Tuning an antibody against a DUF2867 protein

The target is a DUF2867 domain-containing protein from Alphaproteobacteria, possibly a single domain of it.

Target sequence: MSKVQVLQRPPRKAQILGPVETLSYFDVRALPISRDLTAMQAWNIVMSRPLPGLALAFKIRDAVSSLFGVKKIGGFARSSGKEPVVGEKLDFFLIEGVSQDALILTERDRHLDVMTSITTTDGFLAITSSVVTHNLFGKLYMIPVGIAHKVIVTLMLARVSIALNTPSETLPSR

The starting antibody Fv, our first reference: VH: EVQLQQSGPELVKPGASVKISCKASGYSSTRSYMNWMKQSPEKSLEWIGEIYPSDGEITDNQKFKAKATLTVDKSSSTAYMQLKSLTSEDSAVYYCARNQFAYWGQGTSVTVSS VL: DIVLTQSPASLAVSLGQRATISCRASESLSGSYPRSLQWYQQKPGQPPKVLIYAATELESGVPARFSGSGSGTDFSLNIHPVEEDDIAMYFCQQLDNFPFTFGGGTKLEIK

Predicted starting complex, target first:
């Protein structure tokens, strides 16, 4: 069984919002993969295995955030196989970059900017998250959210590792 | 599995150039860096550099920057390393490797003699 | 460059006993790359083979008698029980910073 690793620097081909020392939040978690996956394929697999209670956590986060003018996330919809195009939306994220081995997603509002990079280079699926905050509310908001984010990403990758490393004669197409 | 097949042994004269090939086959050949190493007799391995096949991005060990040129032919899934201005100190076994050194070629012996 | 110093340079161990090989880095390794610190076995005429990645993780297909430990600057490869097939050279490698570097190697022999 493969373990989720925490990295200290972005993987090659990942993108972050600026130098690590300037970020209000930075996190990289990686999982070895045995299949040849594009970044979009990897994103779809990760999003197809949501944690129990994740939707509730987003509802709570969104309710609190609406009191302070932060954009709602609303949860994630699975990609229906639509080819990603830079400048279009993937759920609430803007697609800023896409290649066979990297998917760069952003969301920006008046309190904070978020960037998520999904990469599948060198036999690893990595999720790189960076946040720049614009005010004190954003800074305080990120303290509990950052802790929750680390836990959520680790659990999501751990659940995915079972599916990716299970011998299978069929690969679900969704 | 990735399989890496390198070109055969080379016997060359000082001052010459040699071009070593490394052909990848198996599942993914475009989403990992191809690395090159030198191993002299009874010496530790030295990393020469790496190249990313899909876009040609290179990171070199400065020690080898003037000696080695890395290229790739994506259509044939083959990476190349050219060694130039050869001296006896370049006599070694050269390896290619992929997926952060999980898969290695069989090695190519280069012997430089007068 | 990060220098990796292996010790001992040569080790002779009886069958069934424990072999321990040390690798010390000149700078603390932060785990910047997924594989970060790797251990290799190399038999004559063959390329190196990965045994351990990320300092402690067993590579797929490698026997469980191989194990890795350590962090920061001090790392160890442990082989228990030592078998005849384990006669080889062993190397550590860091993938934390460019240029990637290797240790000088440790020759394992059976008494």
């Amino acid at each position: 069984m493969s373990k989720v690793q925490v990295l200290q620097r972005p993987p090659r081909k990942a993108q972050i919002l600026g130098p690590v020392e300037t970020l209000s939040y930075f996190d990289v978690r990686a999982l070895p993969i045995s299949r040849d996956l594009t970044a979009m394929q990897a994103w779809n697999i990760v999003m197809s295995r949501p944690l129990p209670g994740l939707a509730l956590a987003f509802k709570i986060r969104d309710a609190v955030s609406s009191l302070f003018g932060v954009k709602k996330i609303g949860g994630f919809a699975r990609s229906s196989g639509k080819e990603p195009v830079v400048g279009e939306k993937l759920d609430f994220f803007l697609i800023e970059g896409v290649s066979q081995d990297a998917l760069i997603l952003t969301e920006r509002d008046r309190h904070l900017d978020v960037m998520t990079s999904i990469t599948t280079t060198d036999g690893f699926l990595a999720i790189t998250s960076s946040v720049v905050t614009h005010n004190l509310f954003g800074k305080l908001y990120m303290i509990p959210v950052g802790i929750a984010h680390k836990v959520i990403v680790t659990l999501m990758l751990a659940r995915v590792s079972i599916a990716l490393n299970t011998p299978s004669e069929t690969l679900p197409s969704r | 599995e990735v399989q890496l097949q390198q070109s055969g042994p080379e016997l060359v004269k000082p001052g010459a150039s040699v071009k070593i090939s490394c052909k990848a086959s198996g599942y993914s050949s475009t989403r990992s860096y191809m690395n090159w190493m030198k191993q002299s007799p009874e010496k530790s391995l030295e990393w020469i550099g790496e190249i990313y096949p899909s876009d040609g991005e290179i990171t070199d060990n400065q020690k080898f920057k003037a000696k080695a040129t890395l290229t790739v032919d994506k259509s044939s899934s083959t990476a190349y390393m050219q060694l130039k201005s050869l001296t006896s100190e370049d006599s070694a076994v050269y390896y290619c490797a992929r997926n952060q050194f999980a898969y290695w070629g069989q090695g190519t012996s280069v012997t430089v003699s007068s | 460059d990060i220098v990796l110093t292996q010790s001992p340079a040569s080790l002779a161990v009886s069958l069934g006993q424990r072999a321990t090989i040390s690798c010390r880095a000149s700078e603390s390794l932060s785990g910047s790359y997924p594989r970060s610190l790797q251990w290799y076995q190399q038999k004559p005429g063959q390329p190196p083979k990965v045994l351990i990645y990320a300092a402690t993780e067993l590579e797929s297909g490698v026997p469980a008698r191989f194990s890795g430990s350590g962090s920061g600057t001090d790392f160890s490869l442990n082989i228990h029980p030592v078998e005849e097939d384990d006669i080889a050279m062993y190397f550590c490698q860091q993938l934390d910073n460019f240029p990637f570097t290797f240790g000088g190697g440790t020759k394992l022999e059976i008494k």

The site combines short strands with loops bearing basic Arg9, Arg12 and Lys13 and acidic Asp36, Asp101 and Asp122. Numbering is sequential along each chain, and residues without a VH or VL label are the target's. All structures and outcomes here are computed, and none has been confirmed by experiment.

1. Problem: VH Ser28 hydrogen-bonds to Asp36 and VL Asn97 to Arg9, while VL Ser30 grazes Gln8 and VL Glu57 grazes Lys3. Is VH S28R with VL S30T, E57V and N97D a predicted downgrade? Solution: No, essentially a lateral move. VL Asp97 gains a salt bridge to Arg9, but VH Arg28 and VL Val57 lose contact, as does VL Asp96's backbone. Gains and losses may cancel.

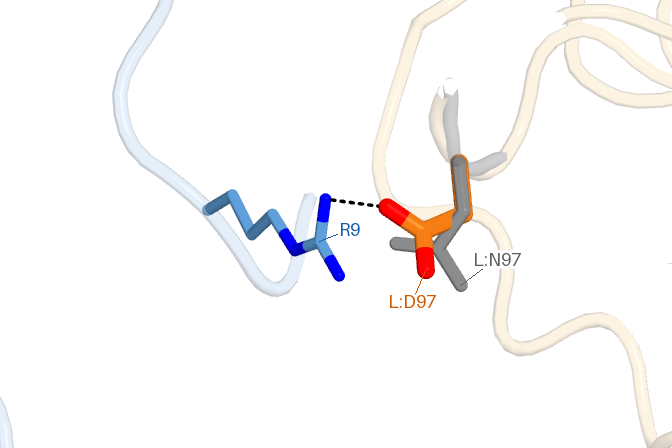
VL N97D beside Arg9, with the old side chain gray, the new one orange and the target blue. The close-ups each come from a single predicted structure, whose polar contacts are dashed; a bond that most other predictions lack is treated as absent in the text.

2. Problem: VH Ser32 rests on Asp122, VH Tyr52 lies against Lys13 and hydrogen-bonds to Asp101, and VH Asp55 pairs with Lys13. What would you anticipate from VH S32T, Y52K and D55E with VL S30I, near Gln8? Solution: A steep predicted decline, with no reliable docking. Placing lysine beside Lys13 could be costly, though no substitution is tested alone.

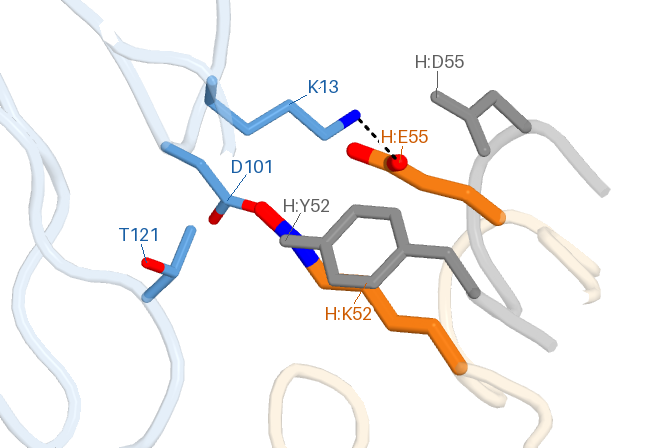
VH Y52K and D55E with Lys13, Asp101 and Thr121.

3. Problem: VH Gln100 sits against Asp122, and VL Leu29 has no lasting contact. Is VH Q100L with VL L29I likely to strengthen binding? Solution: Yes, the prediction improves, and this mutant becomes the reference. VH Leu100 reaches Phe124 as well, plausibly a better partner for leucine than for a polar amide. VL Ile29 stays off the target, while VL Tyr33 settles against Arg9 and VL Ser32 loses its hydrogen bond there.

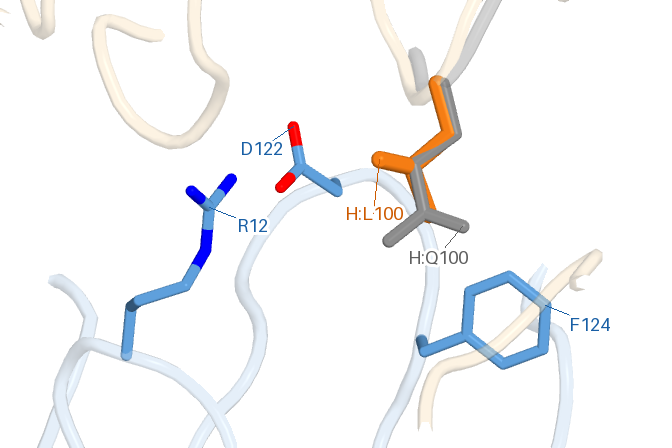
VH Q100L with Arg12, Asp122 and Phe124.

4. Problem: VH Tyr52 bridges Lys13 and Asp101, and VL Asn97 now only brushes Arg9. Would VH Y52W with VL N97L bind more tightly or more loosely? Solution: More loosely, by prediction. VH Trp52 touches Lys13 and Thr121 but loses the Asp101 hydrogen bond, and VH Leu100 slips off Phe124. The missing tyrosine hydroxyl may matter.

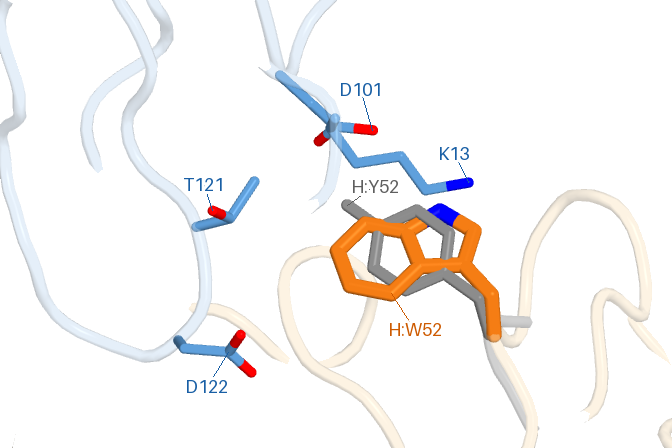
VH Y52W with Lys13, Asp101, Thr121 and Asp122.

5. Problem: VH Tyr27 leans on Asp36, and VH Ser32 on Asp122. Is VH Y27I with S32V a predicted downgrade? Solution: Yes, a large one, leaving no credible pose. Both mutants with a branched residue at VH 32 fare badly, suggesting little room beside Asp122, although each has other substitutions.

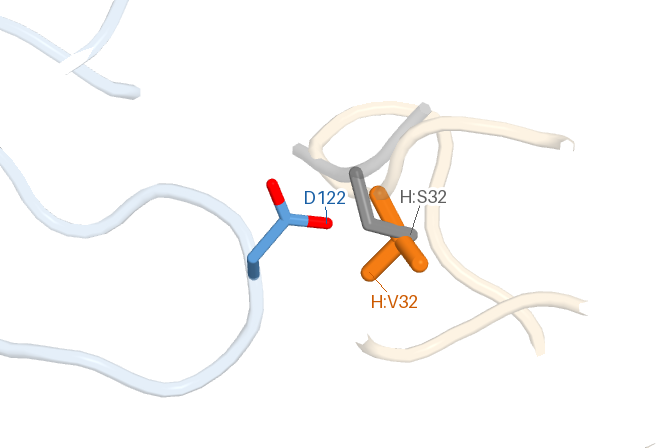
VH S32V beside Asp122.

6. Problem: VL Tyr33 lies against Arg9 and Arg12, and VL Asp96 bonds to Arg9 through its backbone. What would you anticipate from VL Y33G with D96E? Solution: A predicted improvement, and both are carried forward. VL Gly33 merely grazes Leu7 and VL Glu96 keeps the backbone bond, but VL Ser32 and Asn97 regain hydrogen bonds to Arg9, and VH Arg31 rests on Leu37. Removing the ring may let the VL loop settle closer.

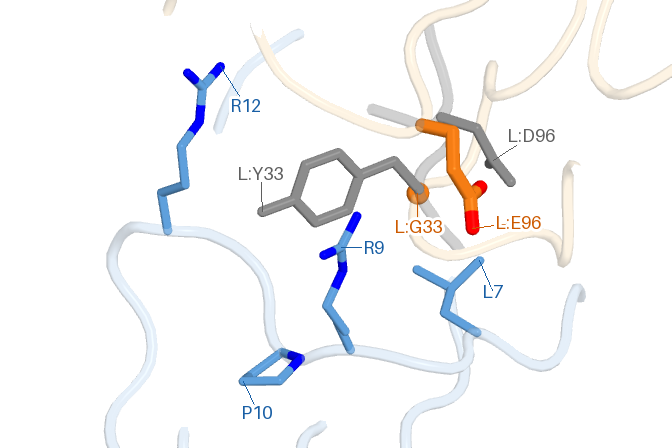
VL Y33G and D96E with Leu7, Arg9 and Arg12.

7. Problem: VH Tyr33 touches Arg12 and bonds to Asp122 through its backbone, VH Leu100 contacts Asp122 and Phe124, VL Ser30 grazes Gln8, and VL Glu96's backbone holds Arg9. Is VH Y33F and L100R with VL S30L and E96Y likely to strengthen binding? Solution: No, it probably weakens it greatly, and no dependable complex emerges. Arginine may fit poorly near Phe124 and Arg12, but any of the four could contribute.

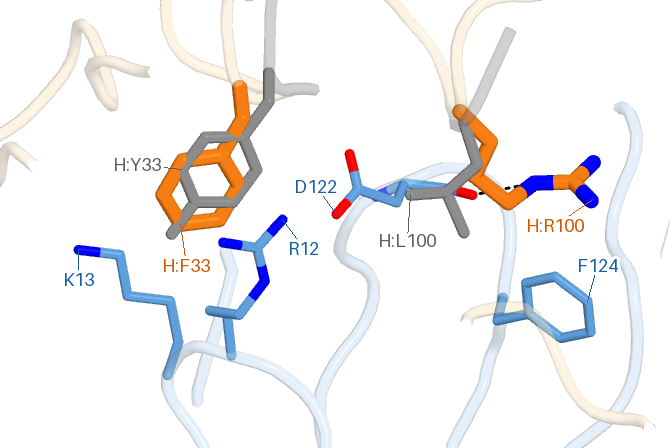
VH Y33F and L100R with Arg12, Asp122 and Phe124.

8. Problem: VH Ser28 now bonds to Asp36 through its backbone, and VL Leu37 has no stable contact. Would VH S28G with VL L37M bind more tightly or more loosely? Solution: Neither; predicted binding is about equal, so the reference stays. VH Gly28 only skims Asp36 and VL Met37 remains out of contact, suggesting that this bond adds little.

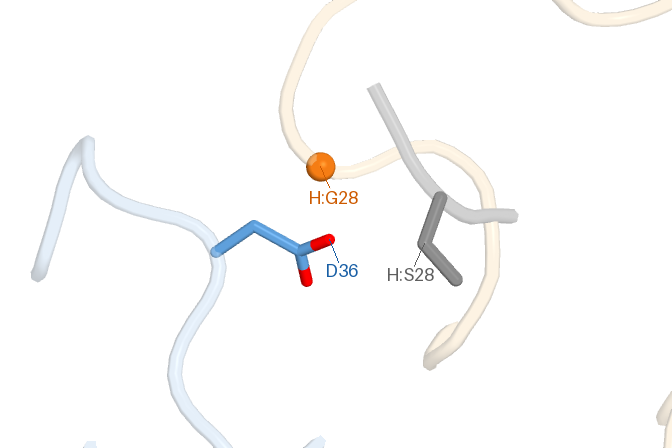
VH S28G near Asp36, with the old binder laid onto the new pose.

9. Problem: VH Asn99 touches Asp122, VH Leu100 touches Asp122 and Phe124, VL Gly33 grazes Leu7, and VL Glu96's backbone holds Arg9. Is VH N99I with the reversions VH L100Q, VL G33Y and VL E96D a predicted downgrade? Solution: Yes. VH Ile99 barely reaches Asp122, VH Gln100 misses Phe124, and VL Gly31 and Ser32 lose their backbone bonds to Gln8 and Arg9. This fits the idea that tyrosine crowds the VL loop, without proving it.

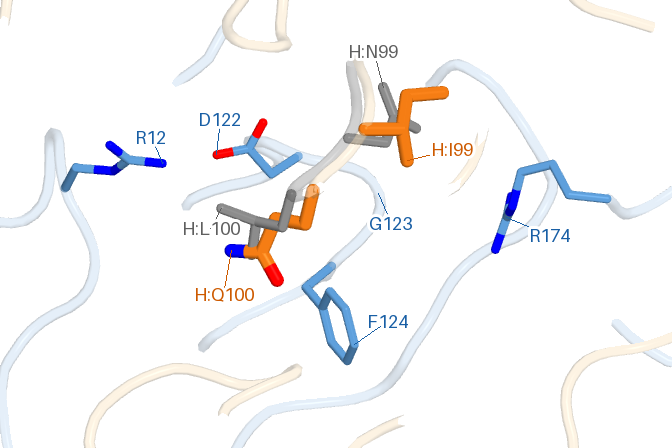
VH L100Q and N99I with Asp122, Gly123 and Phe124.

10. Problem: VH Tyr52 still spans Lys13 and Asp101, and VL Ser30 brushes Gln8. What would you anticipate from VH Y52T with VL S30R? Solution: A large predicted decline. VH Thr52 loses contact, probably being too short, and VL Arg30 brings positive charge near Arg9. VL Ser32 also loses its backbone bond to Arg9, and VL Phe98 leaves Arg12.

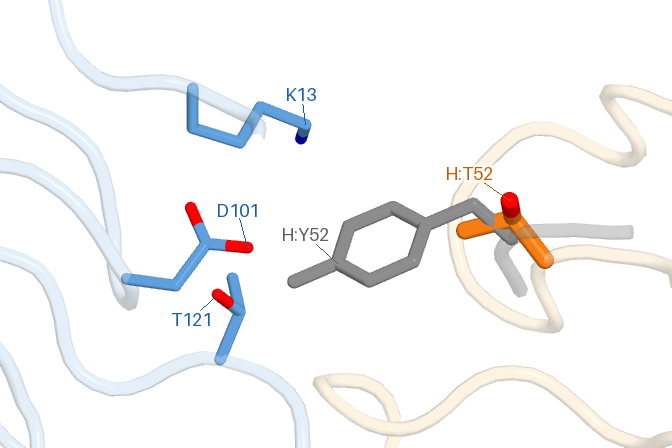
VH Y52T with Lys13, Asp101 and Thr121.

11. Problem: VH Tyr27 rests on Asp36, VH Thr30 and Met34 make no lasting contact, and VL Ser30 grazes Gln8. Is VH Y27G, T30N and M34I with VL S30T likely to strengthen binding? Solution: Yes, the prediction improves, and all four enter the reference. None of the new VH residues holds the target, and VL Thr30 still just grazes Gln8. The contacts do not explain the gain.

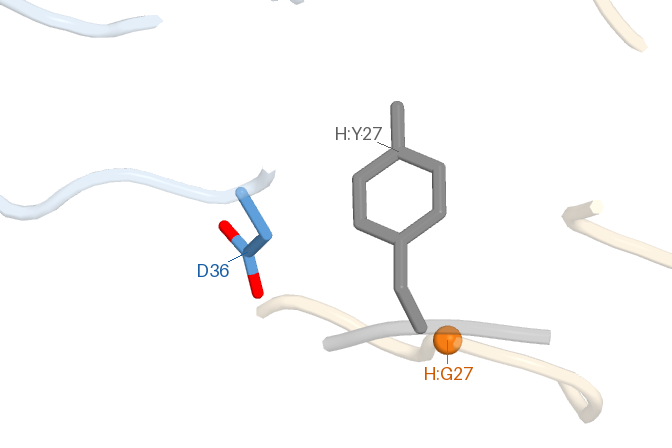
VH Y27G near Asp36.

12. Problem: VH Arg31 forms a salt bridge with Asp36, hydrogen-bonds to Gln100 and the backbones of Leu37 and Asp122, and touches Thr38 and Asp101. VH Leu100 rests on Asp122. Would VH R31T with L100K bind more tightly or more loosely? Solution: Far more loosely, by prediction, with no trustworthy pose. Threonine presumably lacks the reach and charge for this acidic patch, though the lysine may share the blame.

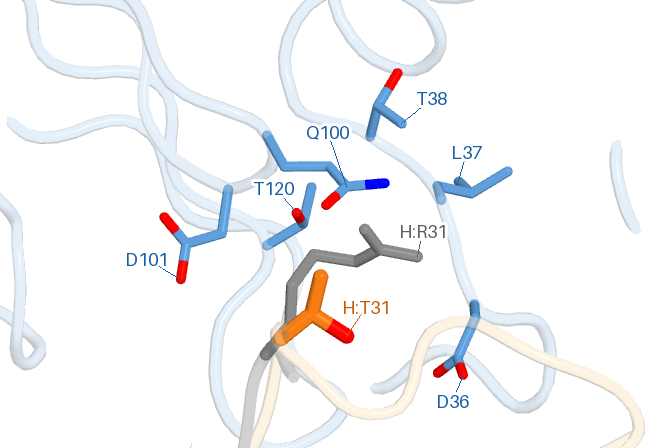
VH R31T with Asp36, Leu37, Thr38, Gln100 and Asp101.

13. Problem: VH Tyr33 lies against Arg12, with its backbone bonded to Asp122, and VL Glu96's backbone holds Arg9. Is VH Y33E with VL E96T a predicted downgrade? Solution: Yes, a severe one, and the docking becomes uncertain. Glutamate might attract Arg12, but it removes a flat ring and could repel Asp122. The threonine's share is unknown.

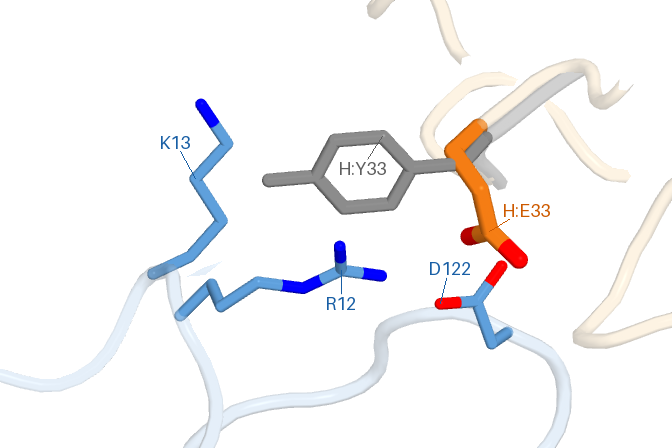
VH Y33E with Arg12, Lys13 and Asp122, the mutant laid onto the earlier design's pose.

14. Problem: VH Ser28 now barely reaches Asp36, and VH Tyr33 meets Arg12 and Asp122. What would you anticipate from VH S28D with Y33W? Solution: Essentially no predicted change, so the reference stays. VH Trp33 preserves tyrosine's contacts, suggesting that a larger ring fits. VH Asp28 gains a backbone bond to Asp36 but puts like charges together, and VH Arg31 stops resting on Leu37.

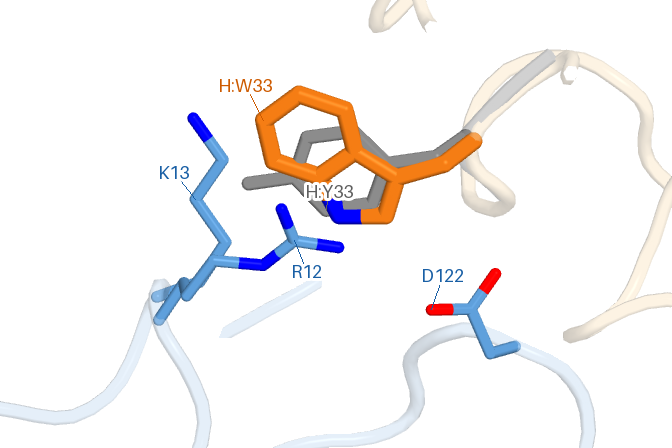
VH Y33W with Arg12, Lys13 and Asp122.

15. Problem: VH Tyr33 again meets Arg12 and Asp122, while VL Thr30 skims Gln8. Is VH Y33H with VL T30R likely to strengthen binding? Solution: No, probably neutral, and neither is kept. VH His33 adds hydrogen bonds to Arg12 and Asp122, perhaps offset by VL Arg30 nearing Arg9 and VL Pro34 losing its backbone bond to Gln5. Tolerance of this arginine points toward VH Y52T as the main liability in mutant 10.

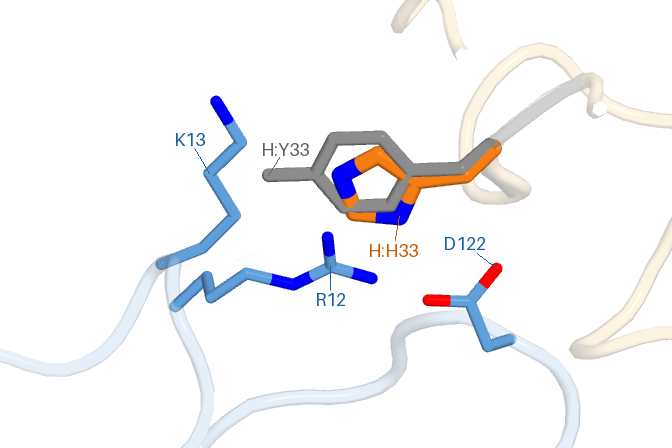
VH Y33H with Arg12, Lys13 and Asp122.

16. Problem: VH Leu100 sits against Asp122, and VL Gly33 brushes Leu7. Would VH L100P with VL G33S bind more tightly or more loosely? Solution: More loosely, by prediction. Both new residues keep those contacts, but VL Ser32 loses its backbone bond to Arg9. The VL loop may need glycine's flexibility, or proline may strain the VH loop.

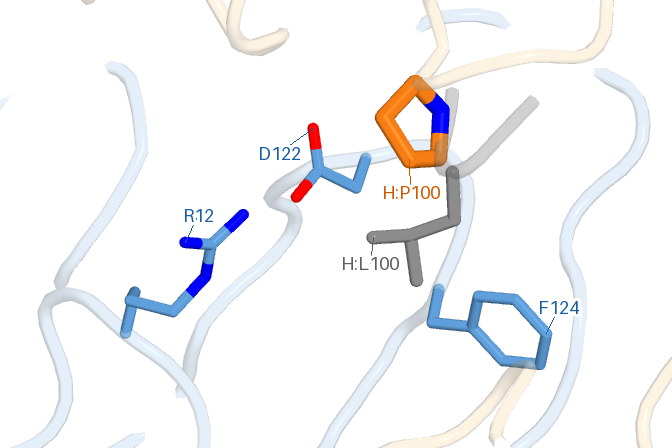
VH L100P with Arg12, Asp122 and Phe124.

The best design is mutant 11, predicted to bind far better than the start, with a confidently modelled interface. It carries VH Y27G, T30N, M34I and Q100L, and VL L29I, S30T, Y33G and D96E.

Final sequence: VH: EVQLQQSGPELVKPGASVKISCKASGGSSNRSYINWMKQSPEKSLEWIGEIYPSDGEITDNQKFKAKATLTVDKSSSTAYMQLKSLTSEDSAVYYCARNLFAYWGQGTSVTVSS VL: DIVLTQSPASLAVSLGQRATISCRASESITGSGPRSLQWYQQKPGQPPKVLIYAATELESGVPARFSGSGSGTDFSLNIHPVEEDDIAMYFCQQLENFPFTFGGGTKLEIK

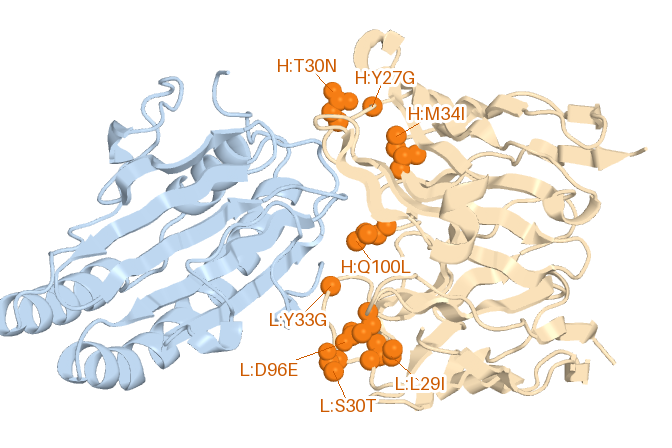
The final complex, target pale blue and binder pale orange, with side chains that differ from the start as orange spheres.

What does this target want? Since substitutions always come in groups, each preference is an inference. The predictions favor arginine at VH 31 reaching Asp36, tyrosine at VH 52 between Lys13 and Asp101, and a ring with a polar group at VH 33 against Arg12. Beside Asp122, they favor serine at VH 32 and leucine at VH 100. VH Glu50 pairs with Arg12, and VH Asp55 and Glu57 with Lys13, though their importance is not tested separately. In VL, glycine at 33 accompanies close backbone pairing with Gln8 and Arg9, while VL Pro34 and Arg35 cover Phe124.

VH 28 appears tolerant. The predictions argue against replacing VH Arg31 or Tyr52, and against branching at VH 32, an acid at VH 33, positive charge or proline at VH 100, and anything larger than glycine at VL 33.